# Side-chain swaps in a nanobody against Pseudomonas Cas2

The site on the CRISPR-associated protein Cas2 from Pseudomonas posed a problem of charge. Its helices were lined with aspartates and glutamates, with only small nonpolar patches between them. Carboxylates are costly to pull out of water, so a binder covering this surface had to compensate them while still fitting closely.

Target sequence: MIRVLLSLDLEKSEDQRDDFYAILESKGWKKTKDVDTVWTIKFTKLDPDNEDHYKRIRNRLASVFIEAATELKLKRVRYVAQLGNAEVIARVIKKADDKYKCFGGVLYPEK

Starting binder, a nanobody of 113 residues: DVQLQASGGGSVQAGGSLRLSCVASQNINLFILLGWYRQVPGSQRERVALIYKDKPIYAGSVEGRFTISRDNAKNSIYLQMNNLKPEDSAVYYCRARSKKEYWGQGTQVTVSS

This is the structural model for those sequences.
């Protein structure tokens, strides 16, 4: 089992936010009650000792968010995610060359 | 422009059933999100049930009692409401979303004790 904790930051209108949330819920993601940007999901059949399984999750996150951003015409989706015991990742979904793509993000402010 | 016509509201006793219908003026396959919202006067509209592509999503308060469905040939979506409770009393609005969102005019549902 690999558990995922994810925090989202959307640059969008208020109606796009609710629709994006509904799309995540349809894919089995759960939003936490008291922390507004935080989502969880678990992959019960994936092995925490198999690195290819972590790659599958990273790719699924990117594909889900690219699809949702494309359909809703979001300006930007930023996310930070912890996948099991792996290092925290940061990503940015935005439009480049007329297509939504996933880019590496920055976890901490630069000095 | 897209027109949505909601119907099927009415008055029922608690435990009763109603079926809401919403007919769209365009092919409903063009929409990313289709569904139902409800509003009690003085409150914000709340999500009841949506379809994202082929996957239904329900509010926790209606899960197991309400069923959303679609008929692409009739450009229609439906909400089957079973085991109705007084708390379900509201104006129900259908909504369709692609690049823009479109709302129906609403249909009143009243559930008496």
């Amino acid at each position: 089992m690999i558990r995922v904790l994810l925090s989202l930051d959307l640059e969008k209108s208020e109606d796009q936010r609710d629709d994006f949330y509904a799309i995540l819920e349809s894919k089995g993601w759960k939003k936490t009650k008291d922390v507004d940007t935080v989502w969880t999901i678990k992959f019960t059949k994936l092995d925490p000792d198999n690195e290819d399984h972590y790659k599958r999750i990273r790719n699924r996150l990117a594909s889900v968010f690219i699809e949702a951003a494309t359909e809703l015409k979001l300006k930007r989706v930023r996310y930070v995610a912890q996948l099991g015991n792996a290092e925290v990742i940061a990503r940015v979904i935005k439009k480049a060359d007329d297509k939504y793509k996933c880019f590496g993000g920055v976890l901490y402010p630069e000095k | 422009d897209v027109q949505l016509q909601a119907s099927g509201g009415g008055s029922v006793q608690a435990g009763g059933s109603l079926r809401l219908s919403c007919v769209a003026s365009q092919n409903i396959n063009l929409f990313i999100l289709l569904g139902w919202y409800r509003q009690v006067p003085g409150s914000q509209r709340e999500r009841v049930a949506l379809i994202y592509k082929d996957k239904p999503i329900y509010a926790g308060s209606v899960e197991g009692r309400f069923t959303i469905s679609r008929d692409n040939a009739k450009n229609s979506i439906y909400l089957q409401m079973n085991n109705l409770k007084p708390e379900d009393s509201a104006v129900y609005y259908c909504r369709a979303r692609s690049k823009k969102e479109y709302w129906g005019q609403g249909t009143q549902v009243t559930v008496s004790s």

Residues are numbered sequentially along each chain, not by an antibody scheme. Every structure and every effect on binding described here was computed, and none was measured.

In the starting model, the binder's Arg47, Lys53, Arg95 and Arg97 formed salt bridges with the target's acids, while its Ile32, Leu33, Tyr52 and Ile57 lay against the helices. Each design was made from the best design so far.

## Leu33 to Asn and Lys53 to Arg

The binder's Leu33, in CDR1, rested against target Asp19, and its Lys53, in CDR2, paired with target Glu67 and Glu71. Swapping them for Asn and Arg left a far weaker predicted binder, and the starting design stayed. The variant could not be placed reliably on the target, so no contacts explained the loss, and neither swap could be blamed alone.

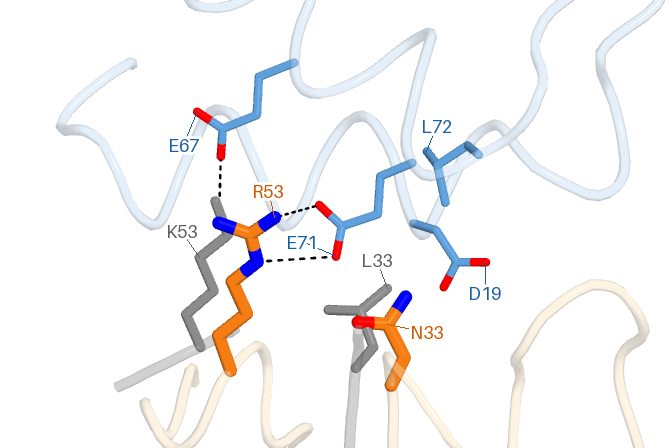
Leu33 to Asn and Lys53 to Arg near target Asp19, Glu67 and Glu71, with old side chains in gray, new ones in orange and target residues in blue. In every panel, a dashed line is a polar contact in that particular model; the description keeps to bonds found in a majority of the models.

## Tyr52 to Asp

Tyr52 in the binder's CDR2 lay against target Ile23 and Glu71 and hydrogen-bonded to the latter. If tested, the Asp version would be expected to finish far behind the best design so far. It had no dependable bound structure and was dropped. The swap probably cost twice, removing the ring's packing and bringing a negative charge toward the target's glutamates.

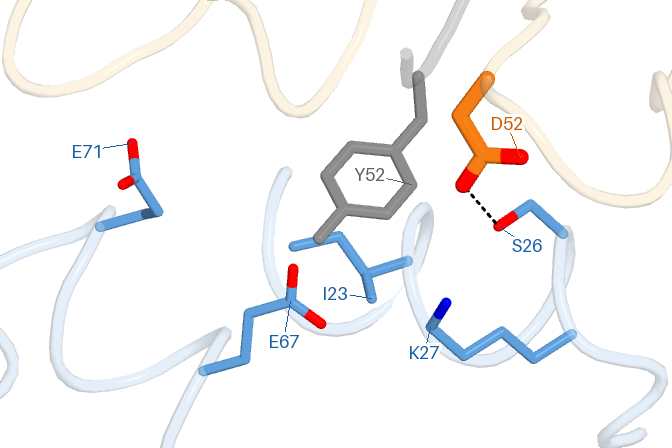
Tyr52 to Asp, with target Ile23, Ser26, Glu67 and Glu71.

## Arg95 to Lys and Glu101 to Tyr

In the binder's CDR3, Arg95 formed a salt bridge with target Asp19, and Glu101 sat near the like charge of target Asp15. Compared with the best design so far, the binder carrying Lys95 and Tyr101 showed essentially no change in predicted affinity, and it was not kept.

Lys95 preserved the salt bridge, while Tyr101 lay along target Asp15 and Gln16 and hydrogen-bonded to their backbone. The binder's Tyr37 and Arg47 also engaged target Asp18, and its Arg97 reached the backbone of target Leu72. These contacts did not explain the absence of a gain.

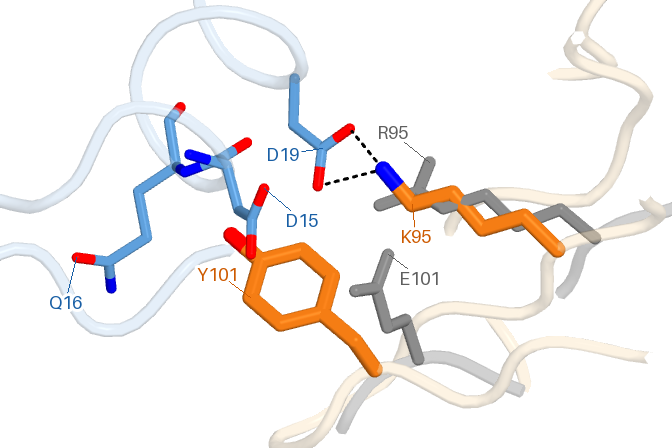
Arg95 to Lys and Glu101 to Tyr, with target Asp15, Gln16 and Asp19.

## Leu50 to Pro and Lys53 to Thr

Both swaps fell in the binder's CDR2, where Leu50 grazed target Ala22 and Lys53 bridged target Glu67 and Glu71. The predicted effect was a much looser hold, with no credible placement, and both were discarded. Threonine could not replace the lysine's charge, and proline may have distorted the backbone, but their shares in the loss were unknown.

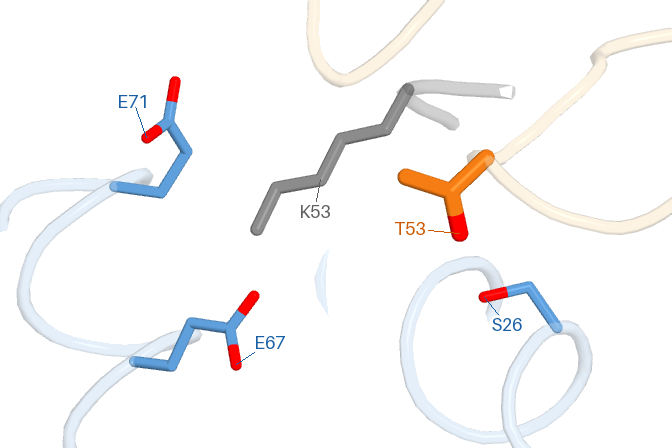
Lys53 to Thr, with target Ser26, Glu67 and Glu71.

## Leu33 to Lys

The binder's Leu33, in contact with target Asp19, was next swapped alone. Lysine left the nanobody a far weaker binder in the prediction, without a settled position on the target, and was rejected. The binder's Arg95 and Arg97 already paired with that aspartate, so another long, positive side chain may have crowded or repelled them.

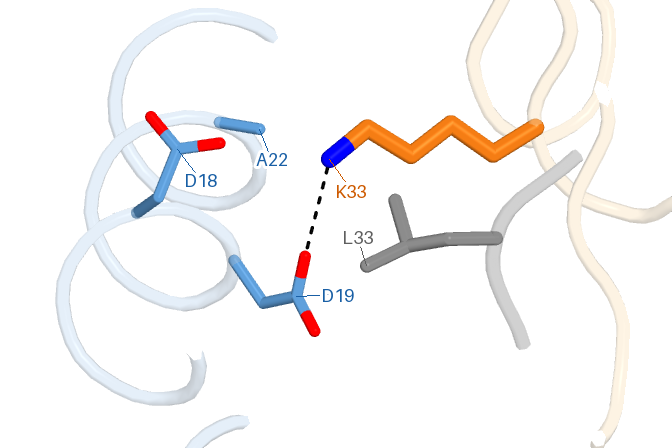
Leu33 to Lys, with target Asp18, Asp19 and Ala22.

## Ile32 to Glu, Tyr52 to Phe, Lys53 to Thr and Arg97 to Gln

The binder's Ile32, Tyr52 and Lys53 all met target Glu71, with Tyr52 also touching target Ile23 and Lys53 target Glu67. Its Arg97 paired with target Asp15 and Asp19. In a test, this design would be expected to trail the best design so far by a wide margin. It gave no trustworthy complex and was set aside. Removing two positive charges and adding a negative one probably suited the acidic surface poorly, though no single swap was isolated.

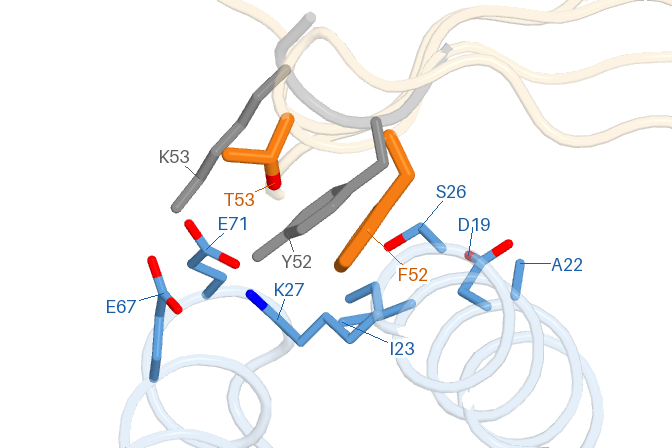
Tyr52 to Phe and Lys53 to Thr, laid onto the earlier design's pose, with target Ile23, Glu67 and Glu71.

## Asp54 to Gly

Asp54 in the binder's CDR2 had no lasting contact with the target. Relative to the best design so far, the Gly54 binder showed about the same computed affinity, and the swap was not adopted. Glycine made no steady contact either. The binder's Tyr37 gained a hydrogen bond, and its Arg47 a salt bridge, to target Asp18, without evident benefit.

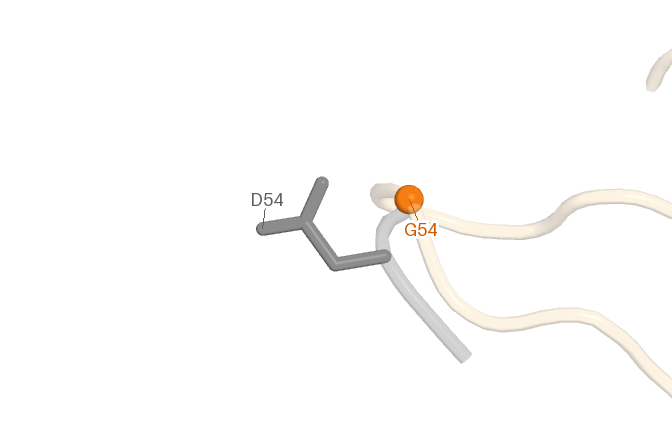
Asp54 to Gly, with no target residue near enough to draw.

## Leu33 to Ile, Tyr52 to Phe, Arg97 to His and Glu101 to Phe

These swaps replaced the binder's Leu33 at target Asp19, Tyr52 at target Ile23 and Glu71, Arg97 between target Asp15 and Asp19, and Glu101 near target Asp15. The modelled hold became looser, so the starting design remained.

Ile33 and Phe52 kept the earlier packing, and Phe101 lay against target Asp15 and Gln16. However, Phe52 lacked the hydroxyl that had bonded to target Glu71, and His97 traded salt bridges for a hydrogen bond to target Asp19 and contact with target Leu72. The polar losses plausibly outweighed the added packing.

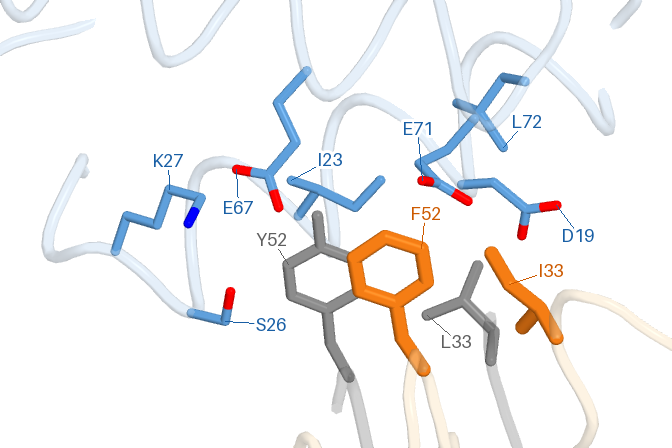
Leu33 to Ile and Tyr52 to Phe, with target Asp19, Ile23 and Glu71.

## Tyr52 to Gly and Ile57 to Glu

In the binder's CDR2, Tyr52 covered target Ile23 and Glu71, and Ile57 covered target Ala22 and Ser26. Gly and Glu in their places left a much weaker predicted binder, which could not be positioned with confidence and was dropped. Loss of the ring and the extra negative charge were both plausible causes.

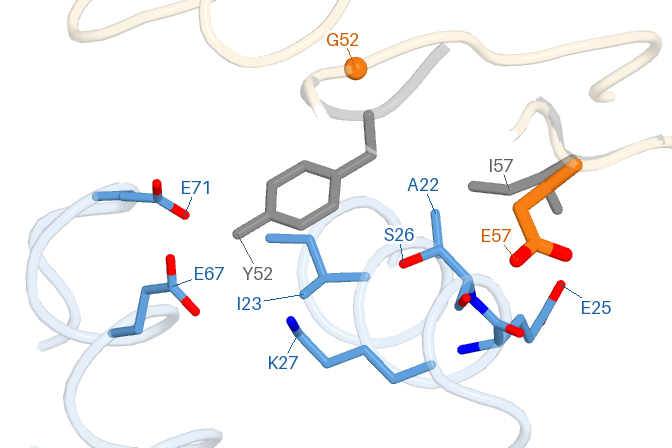
Tyr52 to Gly and Ile57 to Glu, laid onto the earlier design's pose, with target Ala22, Ile23, Glu25, Ser26 and Glu71.

## Ile28 to Val

Ile28 in the binder's CDR1 did not steadily touch the target. If tested, the Val version would be expected to come out level with the best design so far. Valine also stayed out of contact, which probably explained the indifference, and Ile28 was retained.

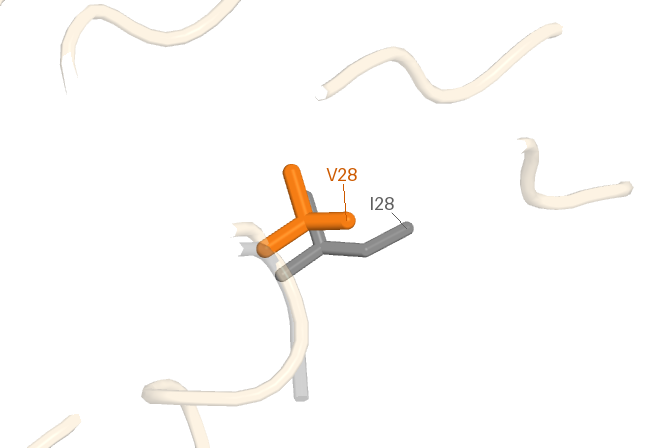
Ile28 to Val, with no target residue close enough to show.

## Ile57 to Val

The binder's Ile57, against target Ala22 and Ser26, was shortened by one carbon. Compared with the best design so far, the Val57 binder showed a gain in predicted affinity and took its place.

Val57 lay against target Glu25 and Ser26. The binder's Leu50 now settled onto target Ala22, and its framework Arg47 added a salt bridge to target Asp18. The smaller side chain probably let its neighbors seat more closely on the helix.

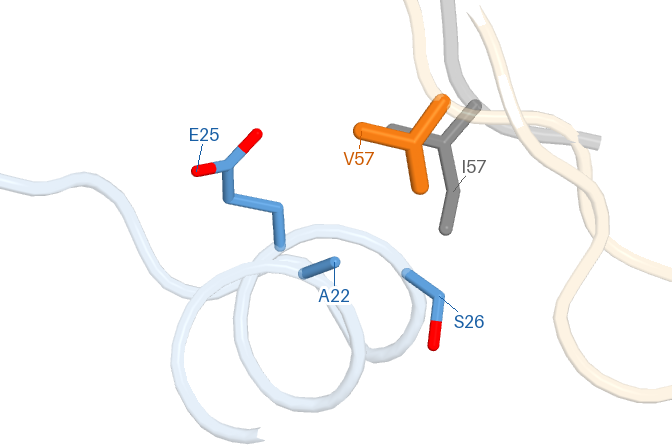
Ile57 to Val, with target Ala22, Glu25 and Ser26.

## Val57 to Leu

The swap here put leucine in place of the binder's new Val57, which touched target Glu25 and Ser26. The predicted effect was a looser hold, and valine stayed. Leu57 contacted target Ala22 and Glu25. The binder's Lys55 gained a hydrogen bond to the backbone of target Ser26, but its Arg47 lost the salt bridge to target Asp18, suggesting that the added bulk shifted the fit.

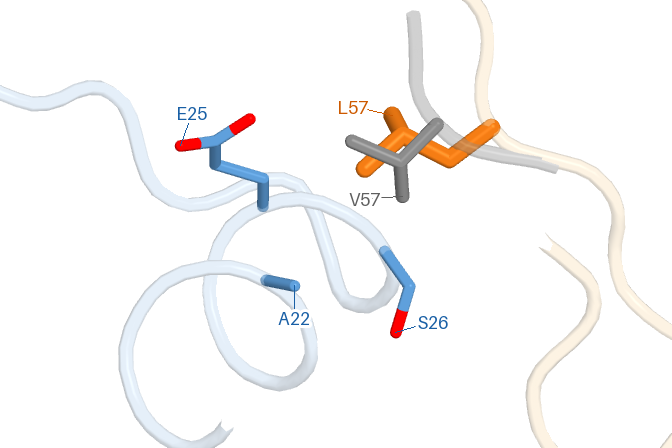
Val57 to Leu, with target Ala22, Glu25 and Ser26.

## Leu30 to Thr and Lys55 to Val

The binder's Leu30, in CDR1, had no stable target contact, and its Lys55, in CDR2, only brushed target Ser26. Thr30 and Val55 left the nanobody a stronger predicted binder, and both were carried forward. Val55 rested on target Ser26, while Thr30 remained out of contact. The compact valine's packing was the visible explanation, but a contribution from Thr30 could not be excluded.

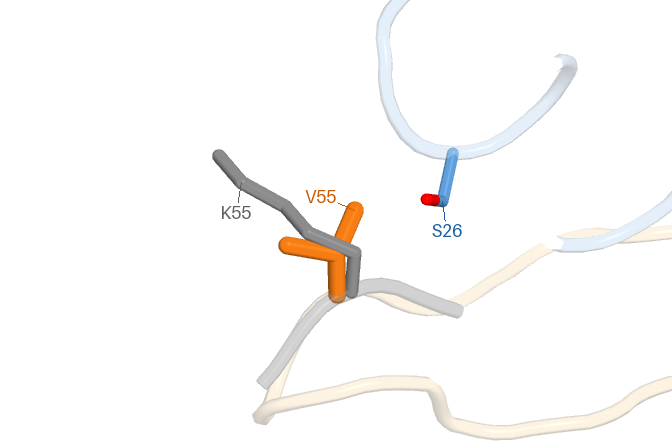
Lys55 to Val, with target Ser26.

## Val57 to Ile

With Thr30 and Val55 in place, the binder's Val57, still against target Glu25 and Ser26, was returned to isoleucine. In a test, this design would be expected to fall behind the best design so far, so valine was kept. Ile57 reached target Ala22 as well, and the binder's Leu50 lost its packing there. Both larger nonpolar residues thus touched that alanine and fared worse, consistent with limited room at this position.

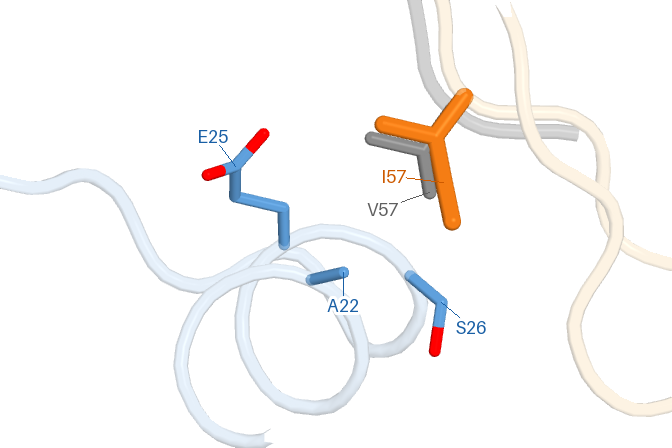
Val57 to Ile, with target Ala22, Glu25 and Ser26.

## Lys99 to Asp and Lys100 to Arg

Neither of these lysines in the binder's CDR3 had a persistent target contact. Against the best design so far, the binder carrying Asp99 and Arg100 showed no real change in modelled affinity and was not kept. Asp99 skimmed target Lys73, Arg100 stayed clear, and the binder's Arg97 lost contact with target Leu72. Charge seemed to matter little at this edge of the interface.

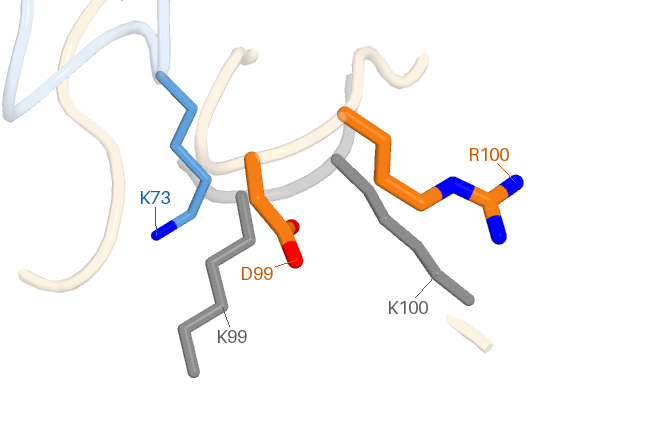
Lys99 to Asp and Lys100 to Arg, with target Lys73.

## Leu33 to Asn, Leu34 to Ile, Asp54 to Gly and Ser98 to Leu

Of these binder residues, only Leu33 steadily touched the target, at Asp19; Leu34 in CDR1, Asp54 in CDR2 and Ser98 in CDR3 did not. The predicted effect of the four swaps was a tighter hold, and all were kept.

Asn33 hydrogen-bonded to target Asp19, while the other new residues made no steady contact. The binder's Ile32 gained packing against target Leu72, and its Tyr37 and Arg47 gained hydrogen bonds to target Asp18, the latter to the backbone. Packing was lost between binder Tyr52 and target Ser26, and between binder Arg97 and target Leu72.

An amide plausibly suited the carboxylate better than leucine had, but the credit belonged to the group. Asn33 had earlier been part of a large predicted loss alongside Arg53, which suggested that the arginine or the different surrounding sequence accounted for that result.

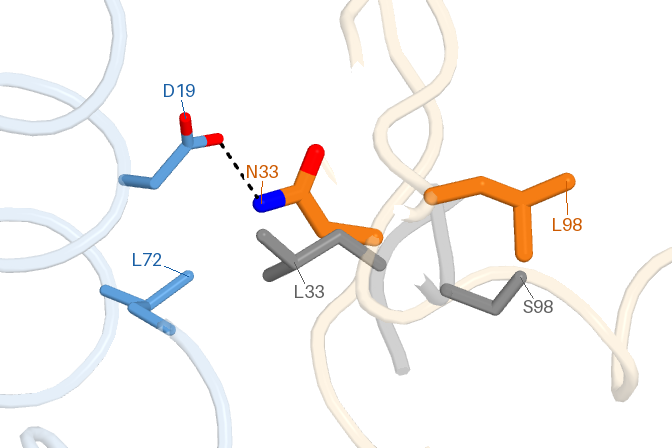
Leu33 to Asn and Ser98 to Leu, with target Asp19 and Leu72.

## The resulting design and what the target wants

This last design was the best overall, with a confidently modelled interface and far better predicted binding than the start. It carried Leu30 to Thr, Leu33 to Asn, Leu34 to Ile, Asp54 to Gly, Lys55 to Val, Ile57 to Val and Ser98 to Leu.

Final sequence: DVQLQASGGGSVQAGGSLRLSCVASQNINTFINIGWYRQVPGSQRERVALIYKGVPVYAGSVEGRFTISRDNAKNSIYLQMNNLKPEDSAVYYCRARLKKEYWGQGTQVTVSS

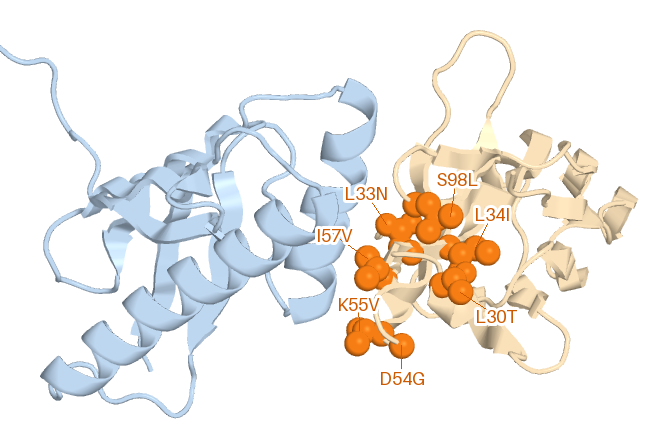
The final complex, with the target in pale blue, the binder in pale orange and side chains that differ from the start as orange spheres.

The predictions favored positive side chains placed directly at the target's acids: binder Arg47 at target Asp18 and Glu25, Lys53 at target Glu67 and Glu71, Arg95 at target Asp19, and Arg97 at target Asp15 and Asp19. Lysine was tolerated at binder position 95, at least alongside Tyr101. Neutral hydrogen-bond donors completed the pattern, with binder Asn33 at target Asp19 and Tyr37 at target Asp18. The binder's Tyr52 both covered target Ile23 and bonded to target Glu67 and Glu71.

Along target Ala22, Glu25 and Ser26, the predictions favored compact nonpolar side chains. The clearest case was valine at binder position 57, accompanied by Leu50 and Val55. The binder's Ile32 supplied further packing at target Leu72.

They disfavored Leu or Ile at binder position 57, Lys at 33 and Asp at 52. Every design that replaced the binder's Tyr52, Lys53 or Arg97 also lost predicted affinity, although the last two were only changed in combination. The safest reading was to keep those residues, avoid new acids facing the target's carboxylates, and adjust the fit around them with small side chains.